User: The target is a DinB-like domain-containing protein.
Target sequence: MSNLQDLRRRAADCARRLDELQPRGPGEPGAPDPATGERWDRFNVLGHVGEMLPFWTGEMRRLLEGASEVGRDEDGYVRREAAIASAAEADEAELLHAARSGTAGLVALLDDLSESDLNRVALRRGREGVRESTLGDQLEQTLVGHLEEHVAQLEGSSSPTA
Starting minibinder: SEEELFRYLFRLFQRRYDRLVREGKSRPEVKADLYSFAKRKAEELGFKDPEEVIRRLFRDFFD

Predicted complex (target, then binder):
């Protein structure tokens, strides 16, 4: 499991990498994601990042405030899909701004934590069921690691995927 | 029923996910391992549409 110092360093690195991105247009949709079947271009990735970061940081703050269950409900899935779909028609400067703003929010969240917060548990809801997860695991897998994957896609070092 | 098989596979998938995360695997490493695992298990268990089973699992864990 990643420690808090590591998560902070990696989130800060993502923020710097996003600040260095140049507008390039949407590019071509990638091959269908082998697991989800989704085909994404760069705008879809940016739109997703800009929506998911404030959503998930908000859910982690709810967890810290005592919520026993976090994650997307049906409206949450509708908003996810809408952000990805609407990104195709969006201004790239606005998409970059949203992604950068969301990353700043993630950095701020991590700065507000203590190491012991990483052990807090909540139920993680999804379409197929709920599962237990720690704040630390969610920060690693859903936030920091997820963001790192998408930053690499936006830099062109891996194919755009969900 | 296929839903009972899905619940069984979901439990196996979750245990493997938790193990890989605990081992410190990166998100791409976790996704690649679980894709191979889920594909193999869905075929072994005889699901009518293994690709849809994989999509259901991945949307829950990696969205």
């Amino acid at each position: 499991m990643s420690n808090l110092q590591d998560l902070r360093r990696r989130a800060a690195d993502c923020a710097r990498r996003l600040d260095e991105l140049q507008p390039r247009g949407p590019g071509e949709p990638g091959a269908p994601d082998p697991a989800t079947g989704e085909r994404w271009d760069r705008f879809n990735v940016l739109g997703h990042v800009g929506e998911m970061l404030p959503f998930w940081t908000g859910e982690m703050r709810r967890l810290l405030e005592g919520a026993s269950e976090v994650g997307r409900d049906e409206d949450g899935y509708v908003r996810r899909e809408a952000a990805i779909a609407s990104a195709a028609e969006a201004d790239e400067a606005e998409l970059l701004h949203a992604a950068r703003s969301g990353t700043a929010g993630l950095v701020a969240l991590l700065d507000d934590l203590s190491e012991s917060d990483l052990n807090r548990v909540a139920l993680r809801r999804g379409r197929e069921g709920v599962r237990e997860s720690t704040l630390g695991d969610q920060l690693e897998q859903t936030l920091v690691g997820h963001l790192e994957e998408h930053v690499a896609q936006l830099e062109g070092s891996s194919s755009p995927t969900a | 029923s296929e839903e009972e098989l899905f619940r069984y596979l979901f439990r196996l998938f979750q245990r493997r996910y938790d193990r890989l995360v605990r081992e410190g695997k990166s998100r791409p490493e976790v996704k690649a391992d679980l894709y191979s695992f889920a594909k193999r298990k869905a075929e072994e268990l005889g699901f009518k549409d293994p690709e849809e089973v994989i999509r259901r699992l991945f949307r829950d864990f990696f969205d």

Advisor: All structures and binding effects discussed here are predicted, not measured.

User: Label R7S+Y35H+R59M+F61V as a gain, a loss or neutral for binding.

Advisor: A predicted loss, so the starting design remains the baseline. Binder Arg7, in helix 1, forms a salt bridge with target Glu128 and a hydrogen bond to its backbone, whereas Ser7 has no lasting contact. His35 stays against target Pro34 and Ala35, adding a hydrogen bond to the Pro34 backbone. Met59, like the arginine it replaces, only grazes the target. Val61 trades the phenylalanine's packing against target Arg131 for a backbone hydrogen bond. Losing the arginine's grip on Glu128 may matter, but no substitution is isolated here.

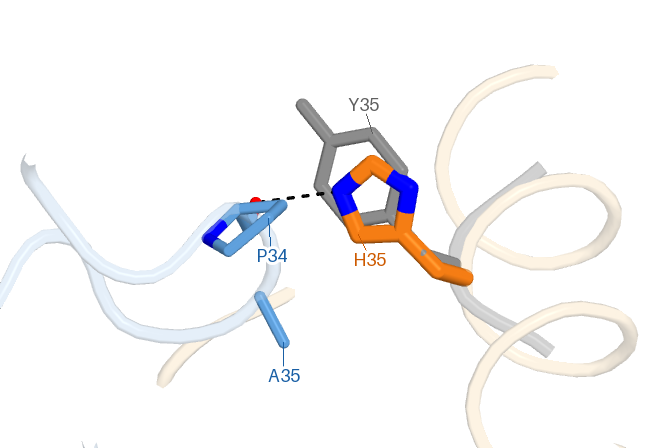
Y35H beside target Pro34 and Ala35, with the old side chain in gray, the new one in orange and target residues in blue. The close-ups each come from a single predicted structure, whose polar contacts are dashed; the discussion ignores those that don't recur across predictions.

User: Identify the impact of F61Y on binding strength.

Advisor: Predicted binding strength is essentially unaffected, and the baseline keeps Phe61. Either ring at this helix 3 position rests against target Arg131, which suggests that the hydroxyl adds little. Elsewhere, binder Asp60 gains contact with target Arg127, while some packing around target Ala35 and Arg131 is lost.

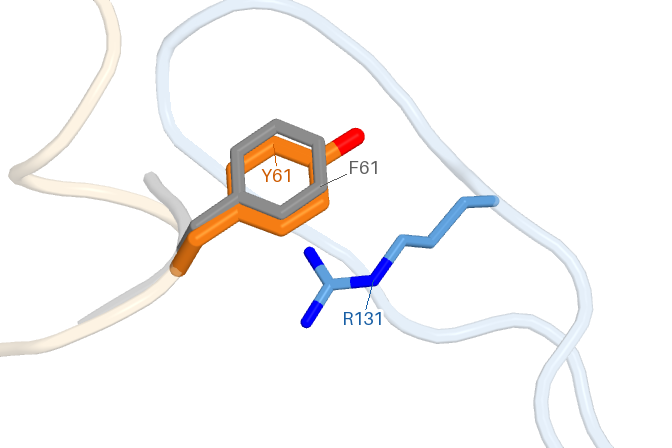
F61Y beside target Arg131.

User: How does F6E+P28Y+K31Y+Y35E compare with the baseline in affinity?

Advisor: It is predicted to fall far short and is dropped. In the baseline, binder Phe6 lies against target Glu128. In helix 2, Pro28 skims target Glu149, Lys31 pairs with that glutamate and bonds to the backbone of target Ala162, and Tyr35 covers target Pro34 and Ala35. The variant cannot be placed reliably, so its contacts are unknown. Putting an acid beside Glu128 and removing a positive charge beside Glu149 could both be unfavorable.

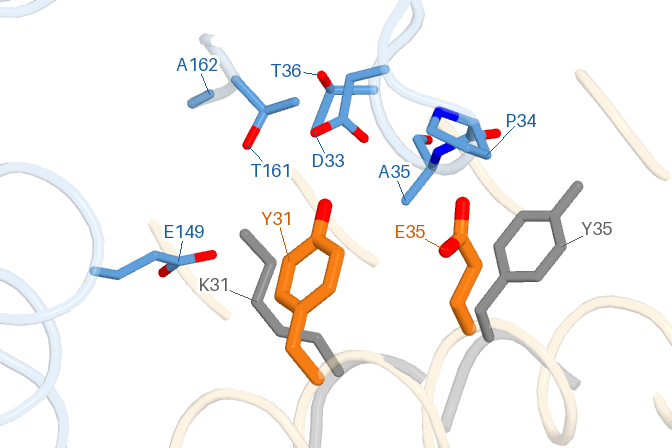
K31Y+Y35E laid onto the baseline's pose, with target Asp33, Pro34, Ala35, Glu149 and Ala162.

User: Is R27N a gain, a loss or neutral?

Advisor: A large predicted loss, so it is not kept. From helix 2, binder Arg27 stretches along target Gly145 and His146, hydrogen-bonds to His146 and the Gln141 backbone, and forms a salt bridge with Glu149. Asn27 hardly reaches any of them. Asparagine is probably too short to cover this patch of target helix, and a new contact between binder Pro28 and target Glu149 does not compensate.

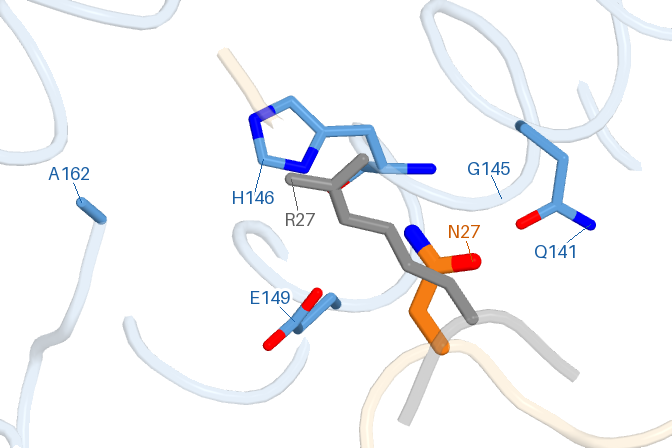
R27N with target Gln141, Gly145, His146 and Glu149.

User: What does R27Y do to binding strength?

Advisor: Predicted binding strength increases, and this design becomes the baseline. Binder Tyr27 gives up the arginine's salt bridge and its bond to the target backbone, but spreads across target Gln141, Gly145, His146 and Glu149 and still hydrogen-bonds to His146. Binder Asp63 also gains a salt bridge with target Arg72. Glycine leaves an open patch on a helix that a flat ring can cover. Taken together, arginine, asparagine and tyrosine suggest that reach and coverage matter more here than positive charge.

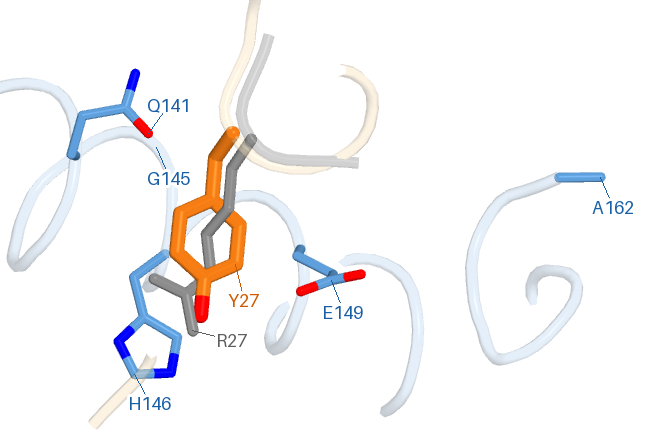
R27Y with target Gln141, Gly145, His146 and Glu149.

User: I would like to know how R55K+F58H+R59D+D60A compares with the baseline.

Advisor: It falls short in predicted affinity and is set aside. All these positions lie in binder helix 3. Lys55 leaves the arginine's place against target Ala35 and Thr36 and sits near the like-charged Arg127. His58 keeps the phenylalanine's contact with Ala35 and adds Thr36. Asp59 turns a like-charge pairing with Arg127 into a salt bridge. Ala60 loses the aspartate's hydrogen bonds to the backbone of target Arg127, Glu128 and Gly129. That loss may outweigh the improved charge pairing, though this design cannot separate the effects.

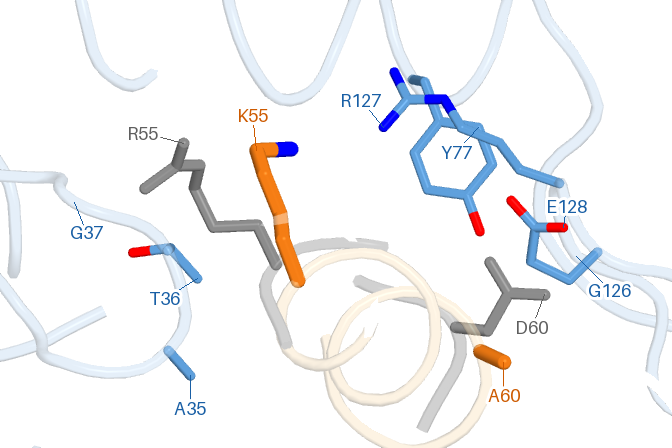
R55K+D60A with target Ala35, Thr36, Gly126, Arg127 and Glu128.

User: Label R55K alone as a gain, a loss or neutral.

Advisor: A predicted gain, and R55K joins R27Y in the baseline. Binder Arg55 touches target Ala35 and Thr36, while Lys55 keeps only Ala35. Elsewhere, binder Arg59 gains a salt bridge with target Glu128, and binder Lys31 loses one with target Glu149. These mixed changes do not clearly explain the result. Still, it shows that a useful substitution can hide inside a losing combination.

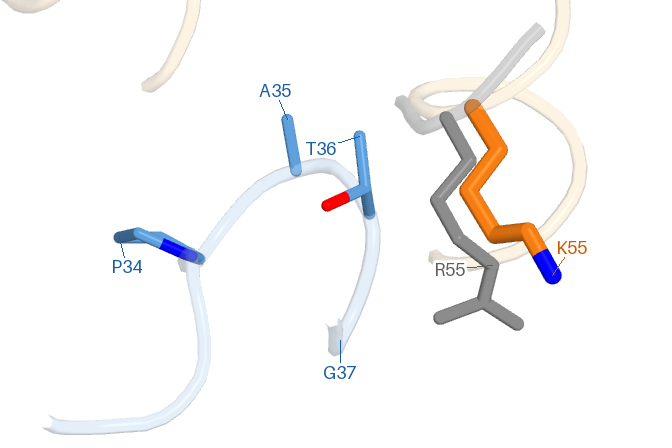
R55K beside target Pro34, Ala35, Thr36 and Gly37.

User: Identify the impact of Y17H+K31L+I54V+F58K.

Advisor: Computed binding strength decreases sharply, and the baseline stands. Before the change, binder Tyr17 brushes target Arg131 and Gln141, and binder Ile54 has no consistent partner. Binder Lys31 forms a salt bridge with target Asp33 and bonds to the Ala162 backbone, while binder Phe58 leans on target Ala35. No dependable pose emerges for the variant. Leucine cannot make the salt bridge, and lysine may suit the small nonpolar Ala35 poorly, but both explanations are inferences.

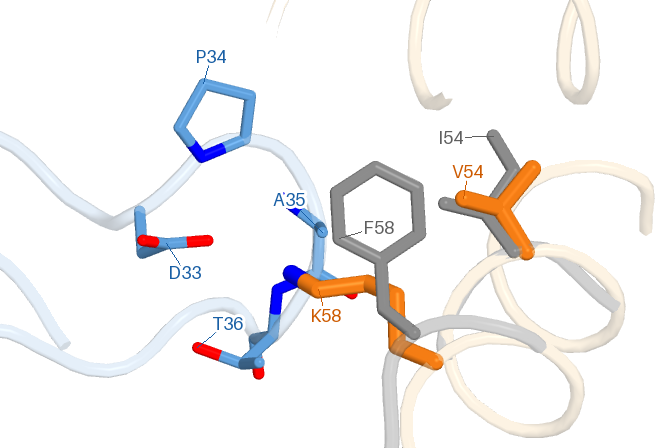
I54V+F58K laid onto the baseline's pose, with target Asp33, Pro34, Ala35 and Thr36.

User: How does F10R+K31L+Y35W+F61E measure up against the baseline?

Advisor: Its expected affinity is far lower, so it is discarded. In the baseline, binder Phe10 covers target Glu128 and Gly129, Lys31 pairs with target Asp33, Tyr35 meets target Pro34, and Phe61 lies along target Arg131. The variant's placement is too uncertain to give new contacts. Exchanging the phenylalanines for charged residues may disrupt packing. K31L appears in this large loss and the previous one, but never alone, so it cannot take the blame.

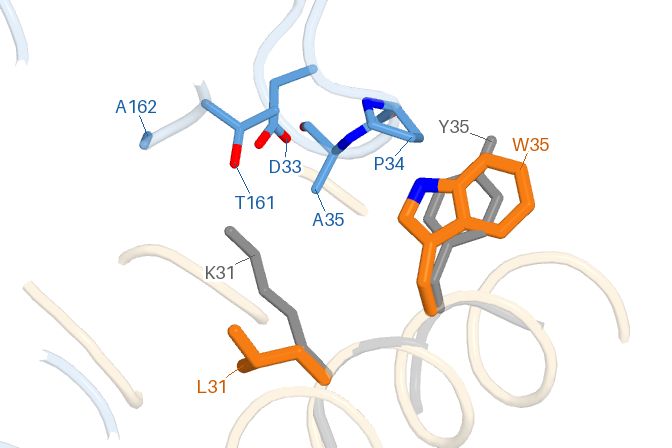
K31L+Y35W laid onto the baseline's pose, with target Asp33, Pro34, Ala35 and Ala162.

User: Is D60A by itself a gain, a loss or neutral?

Advisor: A predicted loss, so Asp60 stays. This binder aspartate nestles into a target loop, hydrogen-bonding to the backbone of Arg127, Glu128 and Gly129. Ala60 merely touches Glu128, and binder Arg59 loses its salt bridge to that residue. Backbone NH groups in a loop make good partners for side-chain oxygens, which alanine lacks. This probably also accounts for part of the loss in the earlier combination containing D60A.

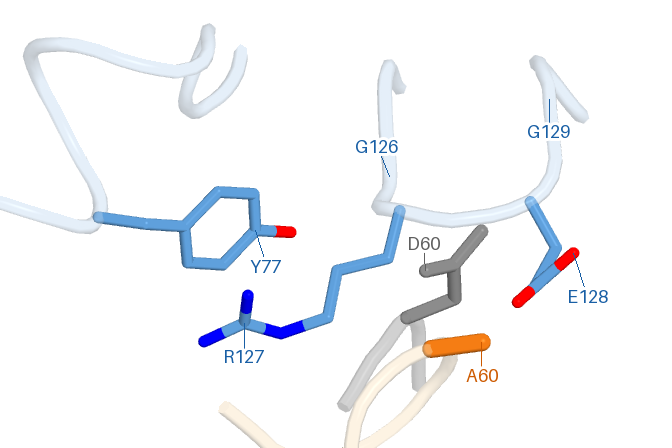
D60A with target Tyr77, Gly126, Arg127, Glu128 and Gly129.

User: What is the effect of S26T on binding strength?

Advisor: Modelled binding strength is about the same, and the substitution is not carried forward. Binder Ser26, in the loop before helix 2, makes only glancing contact with target Gln141, and Thr26 has no persistent contact. An extra methyl group seems to matter little at this edge of the interface.

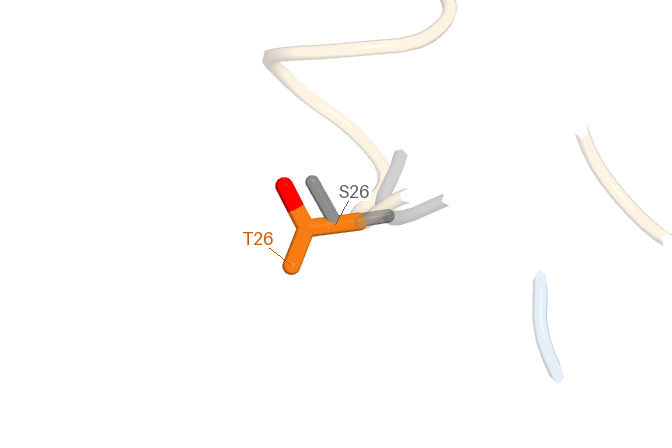
S26T, with no target residue near enough to be drawn.

User: How does V21A compare with the baseline?

Advisor: It matches closely in predicted affinity, and the baseline keeps Val21. This helix 1 valine sits against target Asp137 and Gln141, while alanine only just reaches Gln141. Binder Tyr17 gains contact with Gln141, which may make up for the smaller side chain.

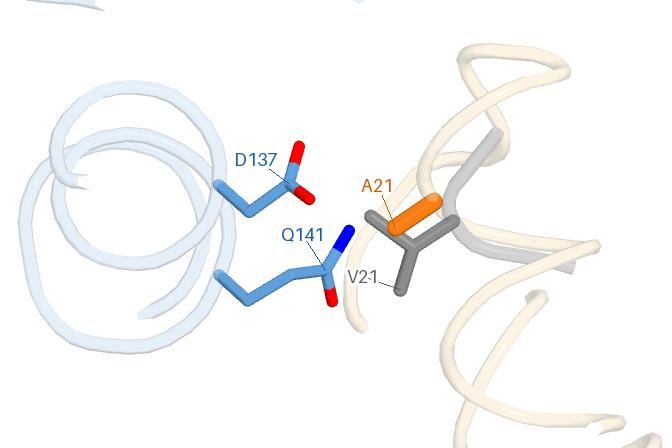
V21A beside target Asp137 and Gln141.

User: Label F6Y as a gain, a loss or neutral.

Advisor: A large predicted loss, so Phe6 stays. Both rings lie against target Glu128, and that contact does not explain the size of the drop. Elsewhere, binder Arg7 loses its hydrogen bond to the Glu128 backbone, and binder Pro28 and Arg59 lose contact with target Glu149 and Tyr77, respectively. The hydroxyl may shift how the binder sits. The same chemical change is neutral at position 61, so how conservative a substitution is depends on its site.

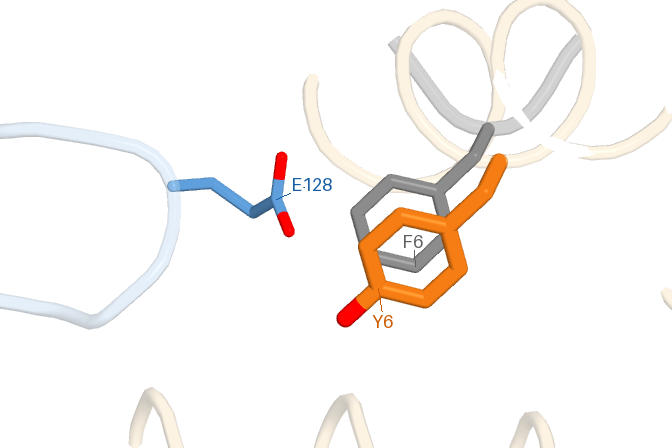
F6Y beside target Glu128.

User: Identify the impact of F10Y+Y17M+K31R+I54V.

Advisor: Predicted binding strength increases, and all four substitutions enter the baseline. Binder Tyr10 keeps the ring contact with target Glu128 and Gly129 and adds a hydrogen bond to the Gly129 backbone. The flexible Met17 settles against target Gln141, which Tyr17 only brushes. Arg31 preserves the salt bridge with target Asp33 but drops the lysine's bond to Ala162. Val54 meets target Ala35, where Ile54 has no stable contact. Binder Gln14 also gains a hydrogen bond to the backbone of target Glu132, while binder Arg7 loses its salt bridge with Glu128. A closer fit at several sites is a plausible reason, but no single substitution can be credited.

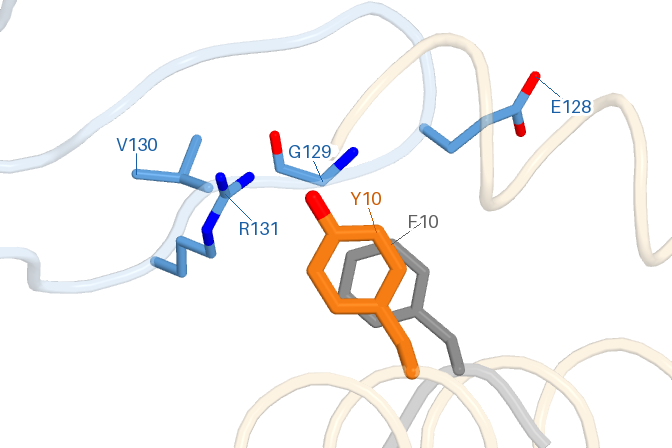
F10Y with target Glu128, Gly129, Val130 and Arg131.

User: Where does Y35I stand relative to the baseline?

Advisor: It is about level in predicted affinity, so Tyr35 is retained. Binder Ile35 covers target Pro34 and Ala35 as the tyrosine does, and binder Lys39 gains a hydrogen bond to the Pro34 backbone. This nonpolar patch appears to accept a branched hydrophobic side chain as readily as a ring.

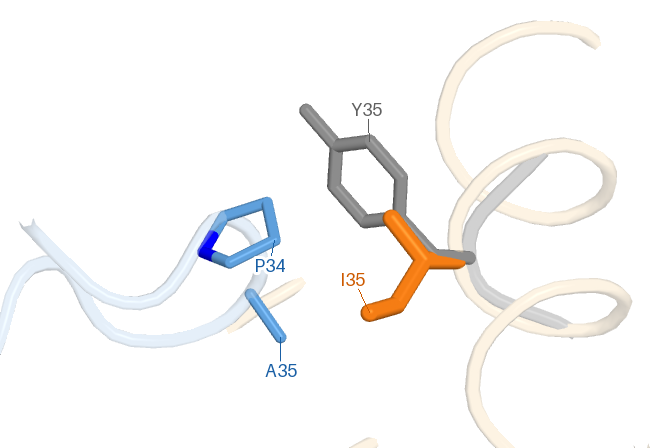
Y35I beside target Pro34 and Ala35.

User: Is D60N a gain, a loss or neutral?

Advisor: Neutral in the predictions, and the baseline keeps Asp60. Binder Asn60 still hydrogen-bonds to the backbone of target Arg127 and Glu128, though the bonds to Gly129 and Arg131 go. Binder Tyr10 also loses its hold on Gly129, while binder Arg7 regains its salt bridge with Glu128. Since asparagine is tolerated and alanine is not, the loop seems to need a hydrogen-bonding side chain more than a negative charge.

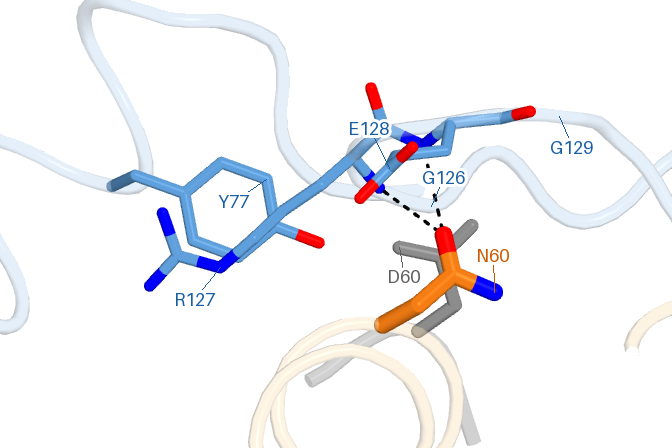
D60N with target Tyr77, Gly126, Arg127, Glu128 and Gly129.

User: Which design is best overall?

Advisor: The one carrying F10Y+Y17M+R27Y+K31R+I54V+R55K. It is predicted to bind far better than the starting design, and its interface is modelled with confidence.
Final sequence: SEEELFRYLYRLFQRRMDRLVREGKSYPEVRADLYSFAKRKAEELGFKDPEEVVKRLFRDFFD

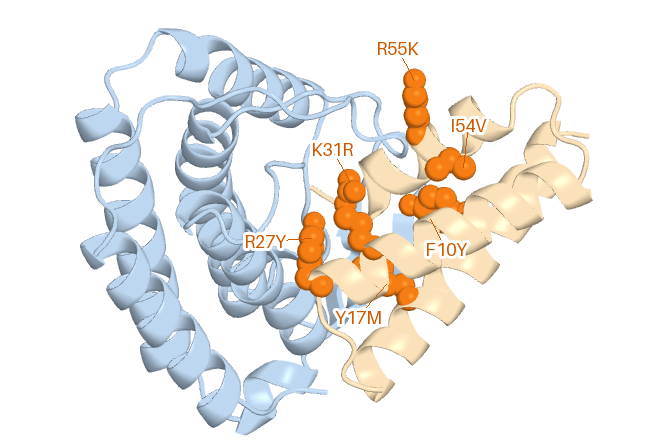
The final complex, with the target in pale blue, the binder in pale orange and side chains that differ from the start as orange spheres.

User: What does this target want from a binder?

Advisor: Against the target helix from Gln141 to Glu149, the predictions favor a large side chain at binder position 27 that covers Gly145 and hydrogen-bonds to His146, with tyrosine the best of those tried. At the target loop from Gly126 to Gly129, they favor aspartate or asparagine at binder position 60 and phenylalanine at 6. Either phenylalanine or tyrosine at 61 suits target Arg131.

Around target Asp33 to Thr36, they favor lysine over arginine at binder position 55 and accept tyrosine or isoleucine at 35. Binder Tyr10, Met17, Arg31 and Val54 are supported only as a group, while positions 21 and 26 tolerate the small changes tried.

The predictions argue against asparagine at 27, alanine at 60 and tyrosine at 6. More tentatively, because the evidence comes from combinations, they discourage removing the positive charge at 31 or replacing the binder's interface aromatics with charged residues.